# Designing a minibinder against a DUF4845 protein

The target is a DUF4845 domain-containing protein from a Gemmatimonadaceae bacterium. Its binding site is mostly helical, running from a hydrophobic stretch near the N-terminus to a region with charged side chains and a neighbouring patch from later in the chain.

Target sequence: MGIALIAGAVVFGWPAAKVYLRAYEYEDAMRQTLLHAKADTDEGLQTRMRASADSIGDLPDAAYDISVDRRDGMIRLMATYTDTIKFPISPRPVTHRFSVERTE

The starting binder has 87 residues and three helices: NDDDEVAYEVFAIVLDFFLRAYFDVRDLNREGGSEEEMREVFEENFEEFLEEIKRRLGGDDEELERILAFIAEFIFIDMLFEVRNQQ

Co-folded model of the target and the binder:
């Protein structure tokens, strides 16, 4: 009896899963970028993040606007972008806010 | 509430399938695996998904399995596209 429910969950669930998987990969890229941030400029970090965003693919323009904050021995990467879950018929926006930091 | 519980259970099973399949396919792609190898690992996860649906929700519906297999083919193609764009 649940054919429509199960099939619907799969058909509608995968577009949503893709959006969250991209966000996961983006946050992971921020963490990796910070691991190798020593002796790099703010521009260098931003350039590496933009390369990561290109590699992930299908990210909105705002994902390329990365803020770098260096204060008190901490480096922080910040970004905010809105992605779209491409549900059949009714696309839905989802806003992701990222803030990842590391000592040094 | 019974309907809500079934819906949540279906969502959990489906999400588990997507995540396990995605990361298995992605990891294999990163190791230089072929599309055929990635399809095999996807299909293994799909079979586990089908068994979980049967076990937790009951029923061995031939029509459901055909529908899901058809959809899964499209999902694999799309998943492969997602994974390869990360290279």

Every structure here is a model, and every verdict on binding is a prediction drawn from such models, with nothing measured. Each variant is made from the working design, the best binder up to that point, and compared with it. Substitutions are always in the binder.

## 1. V14→T

Would V14→T make the binder better? Probably not; predicted binding looks unchanged. This helix 1 valine rests against target A9 and V10. Threonine keeps both contacts, and binder I75 also reaches target V10. Threonine's similar branched shape may explain why its hydroxyl is tolerated. The working design keeps valine.

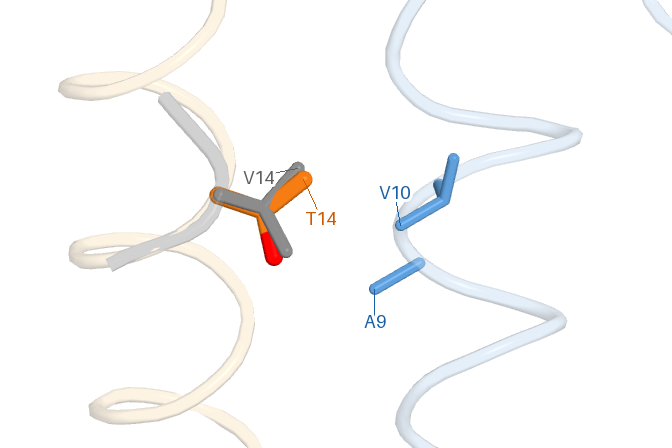
V14→T beside target A9 and V10, with the old side chain gray, the new one orange and the target's residues blue. Only one of the repeated predictions is pictured each time, with dashes for its possible hydrogen bonds; the description keeps to bonds found in a majority of the models.

## 2. L68→K

Does L68→K increase binding, decrease it or leave it unchanged? It is predicted to decrease it sharply. L68, in helix 3, lies against target I6, and with lysine there the binder cannot be placed reliably. Putting a charge on a hydrophobic surface is the likely cost. Leucine stays.

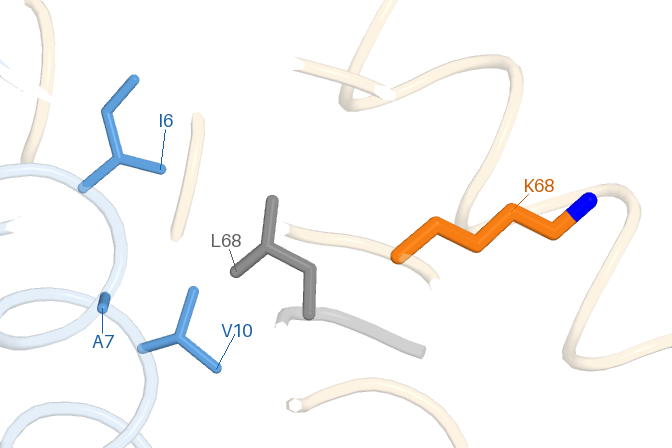
L68→K with target I6, A7 and V10.

## 3. L57→Q

Is the L57→Q variant a stronger binder? No, it is expected to bind about as well. The helix 2 leucine only grazes target I6. Glutamine meets target M1, while binder E63 gains contact with target I3. The leucine seems to contribute little to the interface, but replacing it brings no gain, so it stays.

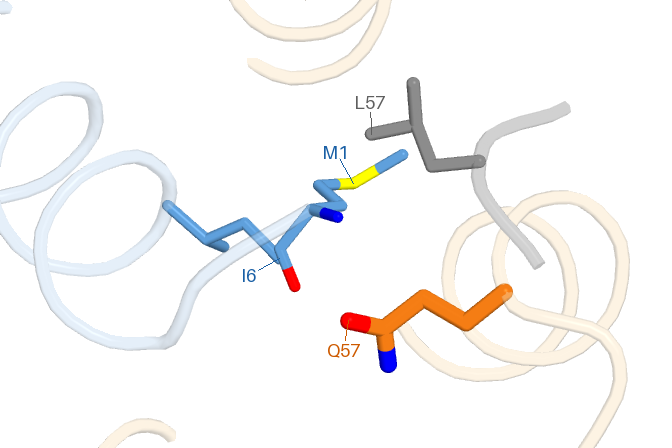
L57→Q with target M1 and I6.

## 4. L19→A

Would L19→A be expected to raise or lower binding? Neither; it likely leaves binding unchanged. Shortening this helix 1 side chain removes most of its contact with target L21, while binder N85 gains a hydrogen bond to target D58. Either the lost packing is worth little or changes elsewhere offset it. Alanine is not adopted.

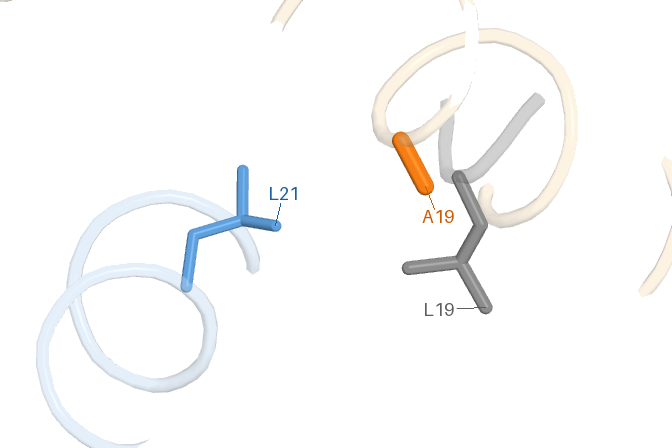
L19→A with target L21.

## 5. A7→W, V14→F, I71→W and Q86→H

Which way does binding move with A7→W, V14→F, I71→W and Q86→H? Steeply downward, in the prediction. Beforehand, A7 skims target L5, V14 meets target A9 and V10, I71 meets target A7 and V11, and Q86 hydrogen-bonds to target S55. Afterwards, no dependable arrangement emerges. The new aromatic rings may crowd the target helix, though no single substitution can be blamed. All are dropped.

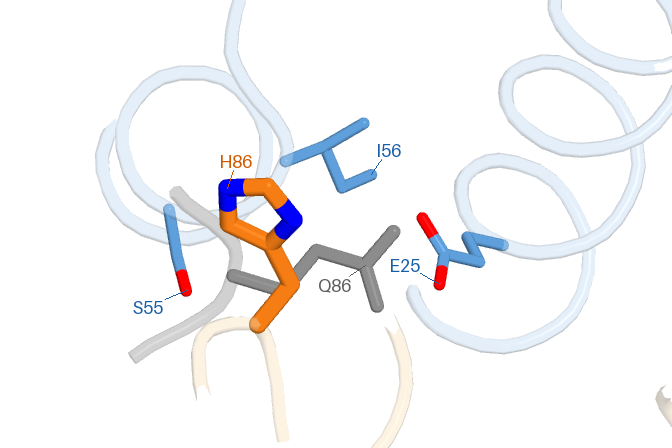
Q86→H with target E25, S55 and I56.

## 6. L19→F

Is L19→F a favourable change for binding? Yes, it is modelled as favourable. Leucine contacts target L21, whereas phenylalanine spans target A17 as well. Since alanine made little difference here, the benefit plausibly comes from the ring covering nonpolar surface beyond the reach of either smaller residue. F19 enters the working design.

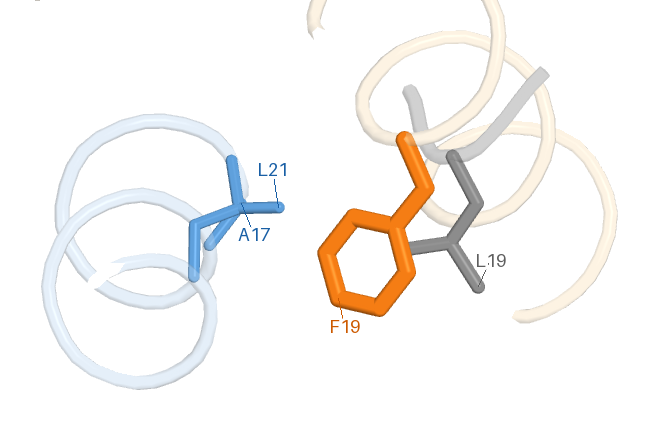
L19→F with target A17 and L21.

## 7. A7→P, L15→Y, F19→L and F49→Y

Would A7→P, L15→Y, F19→L and F49→Y improve the binder? Probably not; predicted binding looks far worse. In the working design, A7 brushes target L5, L15 brushes target G13 and A17, F19 covers target A17 and L21, and F49 meets target V10. The variant has no trustworthy placement. Besides undoing the phenylalanine gain, it may distort helix 1 with proline or bury tyrosine hydroxyls. It is set aside.

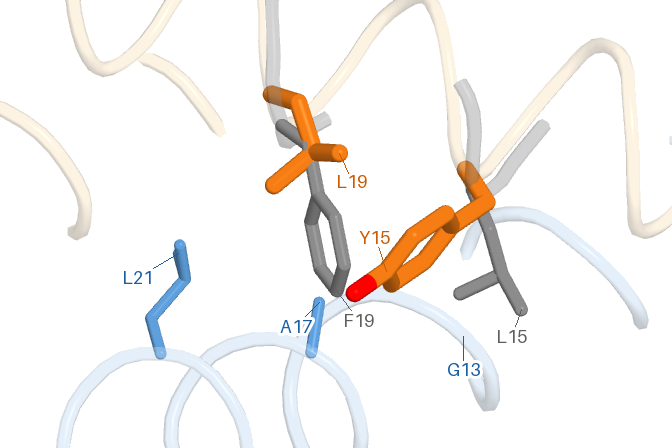
F19→L and L15→Y with target G13, A17 and L21.

## 8. N85→S

Is binding increased, decreased or unchanged by N85→S? Essentially unchanged, by prediction. Near the end of helix 3, asparagine hydrogen-bonds to target D58. The shorter serine loses that bond and only skirts target S55 and I56, which suggests the bond adds little. Asparagine remains.

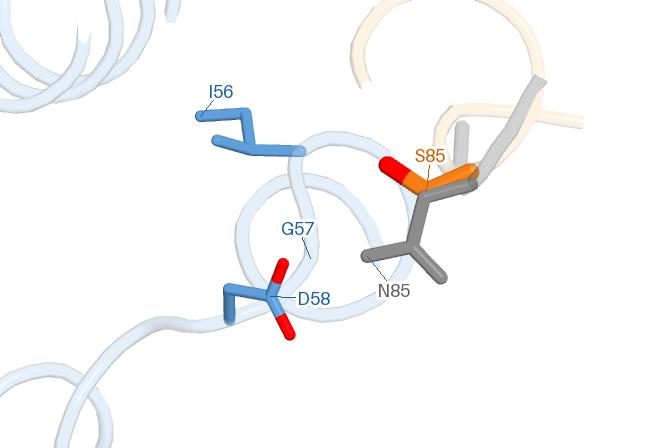
N85→S with target I56, G57 and D58.

## 9. F18→Q, R26→E, L57→W and I67→W

Do F18→Q, R26→E, L57→W and I67→W give a stronger binder? No, a much weaker one is predicted. F18 sits among target V10, G13, W14 and A17, and R26 forms a salt bridge with target E25. L57 has no steady partner, and I67 grazes target I3 and A7. The variant's position on the target is uncertain. Losing a hydrophobic ring and facing an acid with another acid could both contribute. Nothing carries forward.

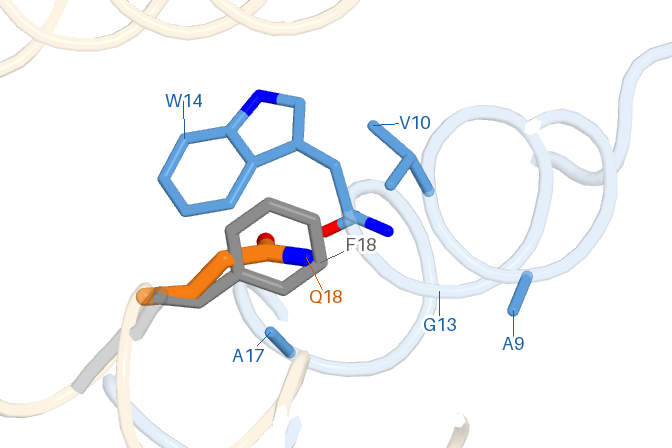
F18→Q, overlaid on the earlier design's pose, with target A9, V10, G13, W14 and A17.

## 10. I53→M, G59→V, E82→V and Q86→L

Should I53→M, G59→V, E82→V and Q86→L raise or lower predicted binding? Raise it, most likely. In helix 2, M53 keeps isoleucine's contact with target I6, and loop residue V59 joins it where glycine had no steady partner.

In helix 3, V82 gives up a salt bridge with target R22 and most of the contact with target K18, but removes a negative charge near target D58. L86 loses glutamine's hydrogen bond to target E25, stays against target I56 and hydrogen-bonds through its backbone to target S55. Binder I71 loses contact with target A7. Added hydrophobic cover and reduced repulsion may both help, but their shares cannot be separated. All four substitutions join the working design.

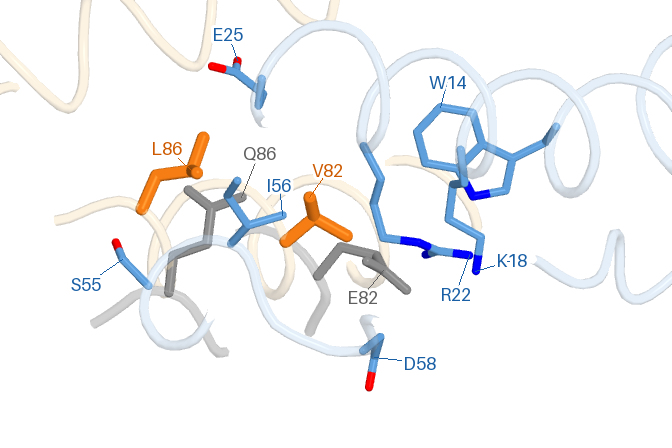
Q86→L and E82→V with target W14, K18, R22, E25, S55, I56 and D58.

## 11. V6→F

Where does binding move with V6→F? Nowhere much; the prediction stays flat. Early in helix 1, valine touches target M1, while phenylalanine lies against target G2 and L5. This looks like an even trade at the edge of the site, and valine is retained.

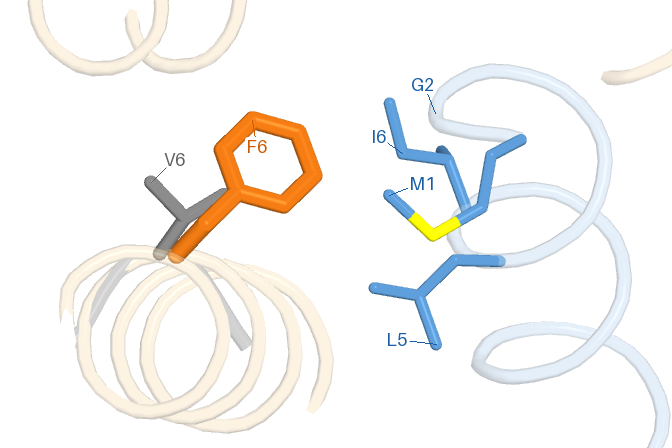
V6→F with target M1, G2, L5 and I6.

## 12. F18→L, L64→Y, L68→A and D78→F

Are F18→L, L64→Y, L68→A and D78→F favourable together? No, they are computed to be highly unfavourable. F18 normally nestles around target G13, L64 meets target I3 and I6, and L68 meets target I6 and V10. D78 hydrogen-bonds to target W14 and pairs with the charge of target K18. The variant yields no convincing complex. It alters hydrophobic fit and removes a charged group at once, so the cause is unresolved. It is discarded.

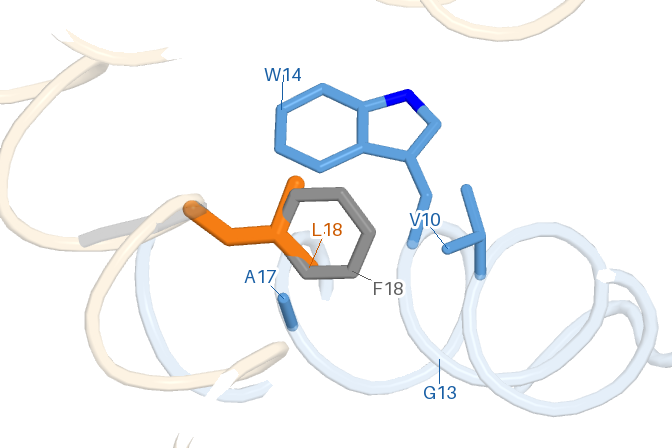
F18→L, overlaid on the earlier design's pose, with target V10, G13, W14 and A17.

## 13. I75→M

Would I75→M make a better binder? Probably not; it looks far worse in the model. Both isoleucine and the longer, more flexible methionine lean on target W14 from helix 3, so the contacts do not explain the drop. The working design is unchanged.

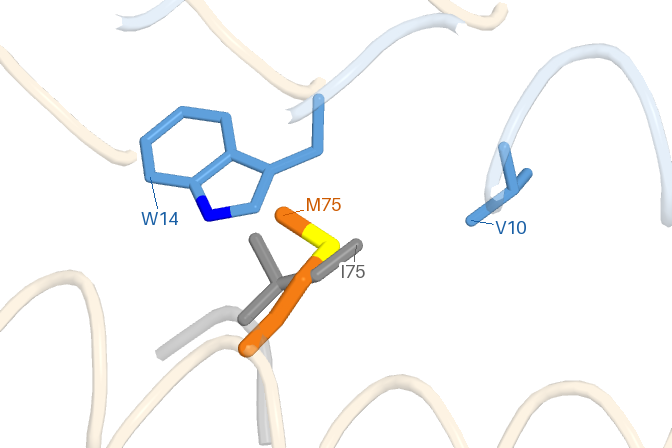
I75→M with target V10 and W14.

## 14. V14→W, F19→Q, Y22→I and R26→K

Do V14→W, F19→Q, Y22→I and R26→K increase binding, decrease it or leave it alone? Predicted binding decreases greatly. Along helix 1, V14 meets target A9 and V10, F19 and Y22 share target L21, and Y22 and R26 make polar contacts with target E25. The variant cannot be positioned with confidence. Crowding by tryptophan, the loss of the original rings and altered salt-bridge geometry are all possible causes. None of the substitutions is kept.

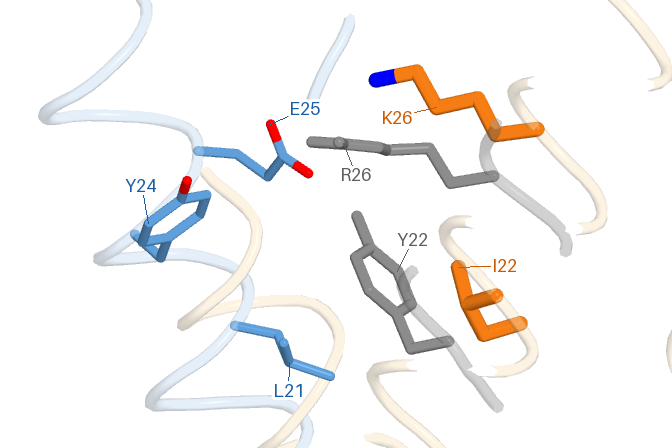
Y22→I and R26→K, overlaid on the earlier design's pose, with target L21, Y24 and E25.

## 15. I75→P

Is the I75→P variant a stronger binder? Yes, it is predicted to be stronger. Proline keeps the contact with target W14. Elsewhere, binder A7, L15 and F49 gain contacts with target L5, A17 and V10 respectively, while binder I71 loses target V11. Proline usually disrupts helices, but here its compact ring or a local bend may let the other helices settle closer. P75 enters the working design.

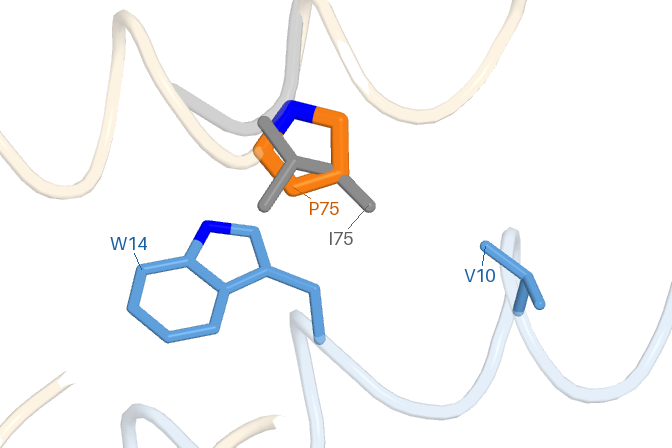
I75→P with target V10 and W14.

## 16. L15→A, F19→I, P75→R and D78→E

Would L15→A, F19→I, P75→R and D78→E be expected to raise or lower binding? Lower it, most likely by a lot. L15 covers target G13 and A17, F19 covers target A17 and L21, and P75 and D78 both engage target W14. No reliable complex is found after the substitutions. Thinner packing on helix 1 or longer charged residues on helix 3 could be responsible. The variant is dropped.

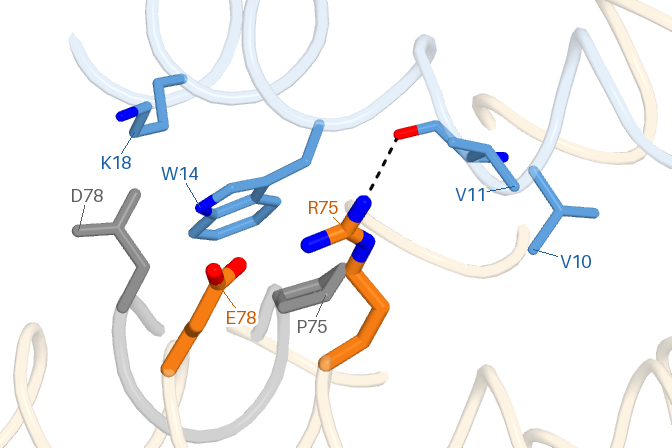
D78→E and P75→R with target V10, V11, W14 and K18.

## 17. F18→L

Which direction does binding take with F18→L alone? Far downward, according to the model. Leucine retains target G13 and W14 but loses the ring's contacts with target V10 and A17. Binder L15, F49 and L68 also lose target A17, V10 and A7 respectively. The ring appears both to fill the space over the glycine and to support the surrounding packing. Phenylalanine stays.

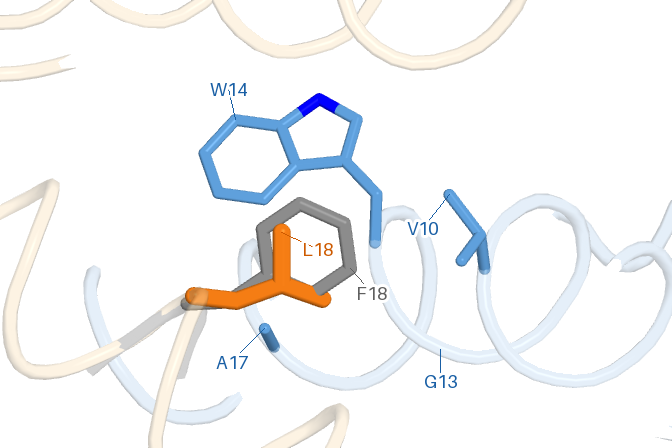
F18→L with target V10, G13, W14 and A17.

## 18. D78→E

Is D78→E on its own favourable for binding? No, it is predicted to be very unfavourable. Aspartate lies against target W14 and K18, hydrogen-bonding to the first and forming a salt bridge with the second. With glutamate, the binder has no well-defined placement. The charge is the same, so the extra methylene probably spoils the geometry. Aspartate is retained.

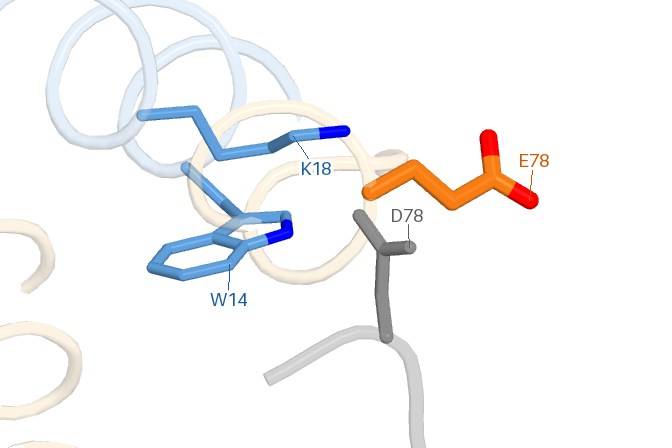
D78→E, overlaid on the earlier design's pose, with target W14 and K18.

## What this target wants from a binder

The best design is variant 15, which carries L19→F, I53→M, G59→V, I75→P, E82→V and Q86→L. It is predicted to bind far better than the starting binder, and its interface is modelled with confidence.

Final sequence: NDDDEVAYEVFAIVLDFFFRAYFDVRDLNREGGSEEEMREVFEENFEEFLEEMKRRLGVDDEELERILAFIAEFPFIDMLFVVRNLQ

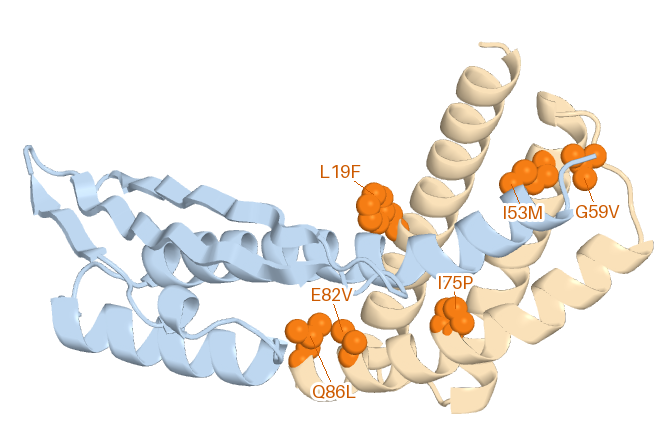
The final complex, with the target pale blue, the binder pale orange and side chains that differ from the start as orange spheres.

The predictions favour a hydrophobic binder face along the target's N-terminal helical stretch. At its centre, F18 covers target V10, G13, W14 and A17, and leucine is a poor replacement. A second ring, F19, spans target A17 and L21. Binder M53, V59, L64 and L68 give nonpolar cover to target I6, although only position 68 is tested alone.

Beside target W14, the models prefer proline at binder position 75 to isoleucine or methionine, and they favour the short acid D78, which also pairs with target K18. Binder Y22 and R26 engage target E25, and L86 meets target I56, but their individual worth is untested. Binder positions 6, 14, 57 and 85 tolerate the single substitutions tried without improving.

The predictions argue against lysine at binder position 68, a smaller side chain at 18, methionine at 75 and a longer acid at 78. They also warn against changing several central contacts at once, since even one conservative substitution there can be costly.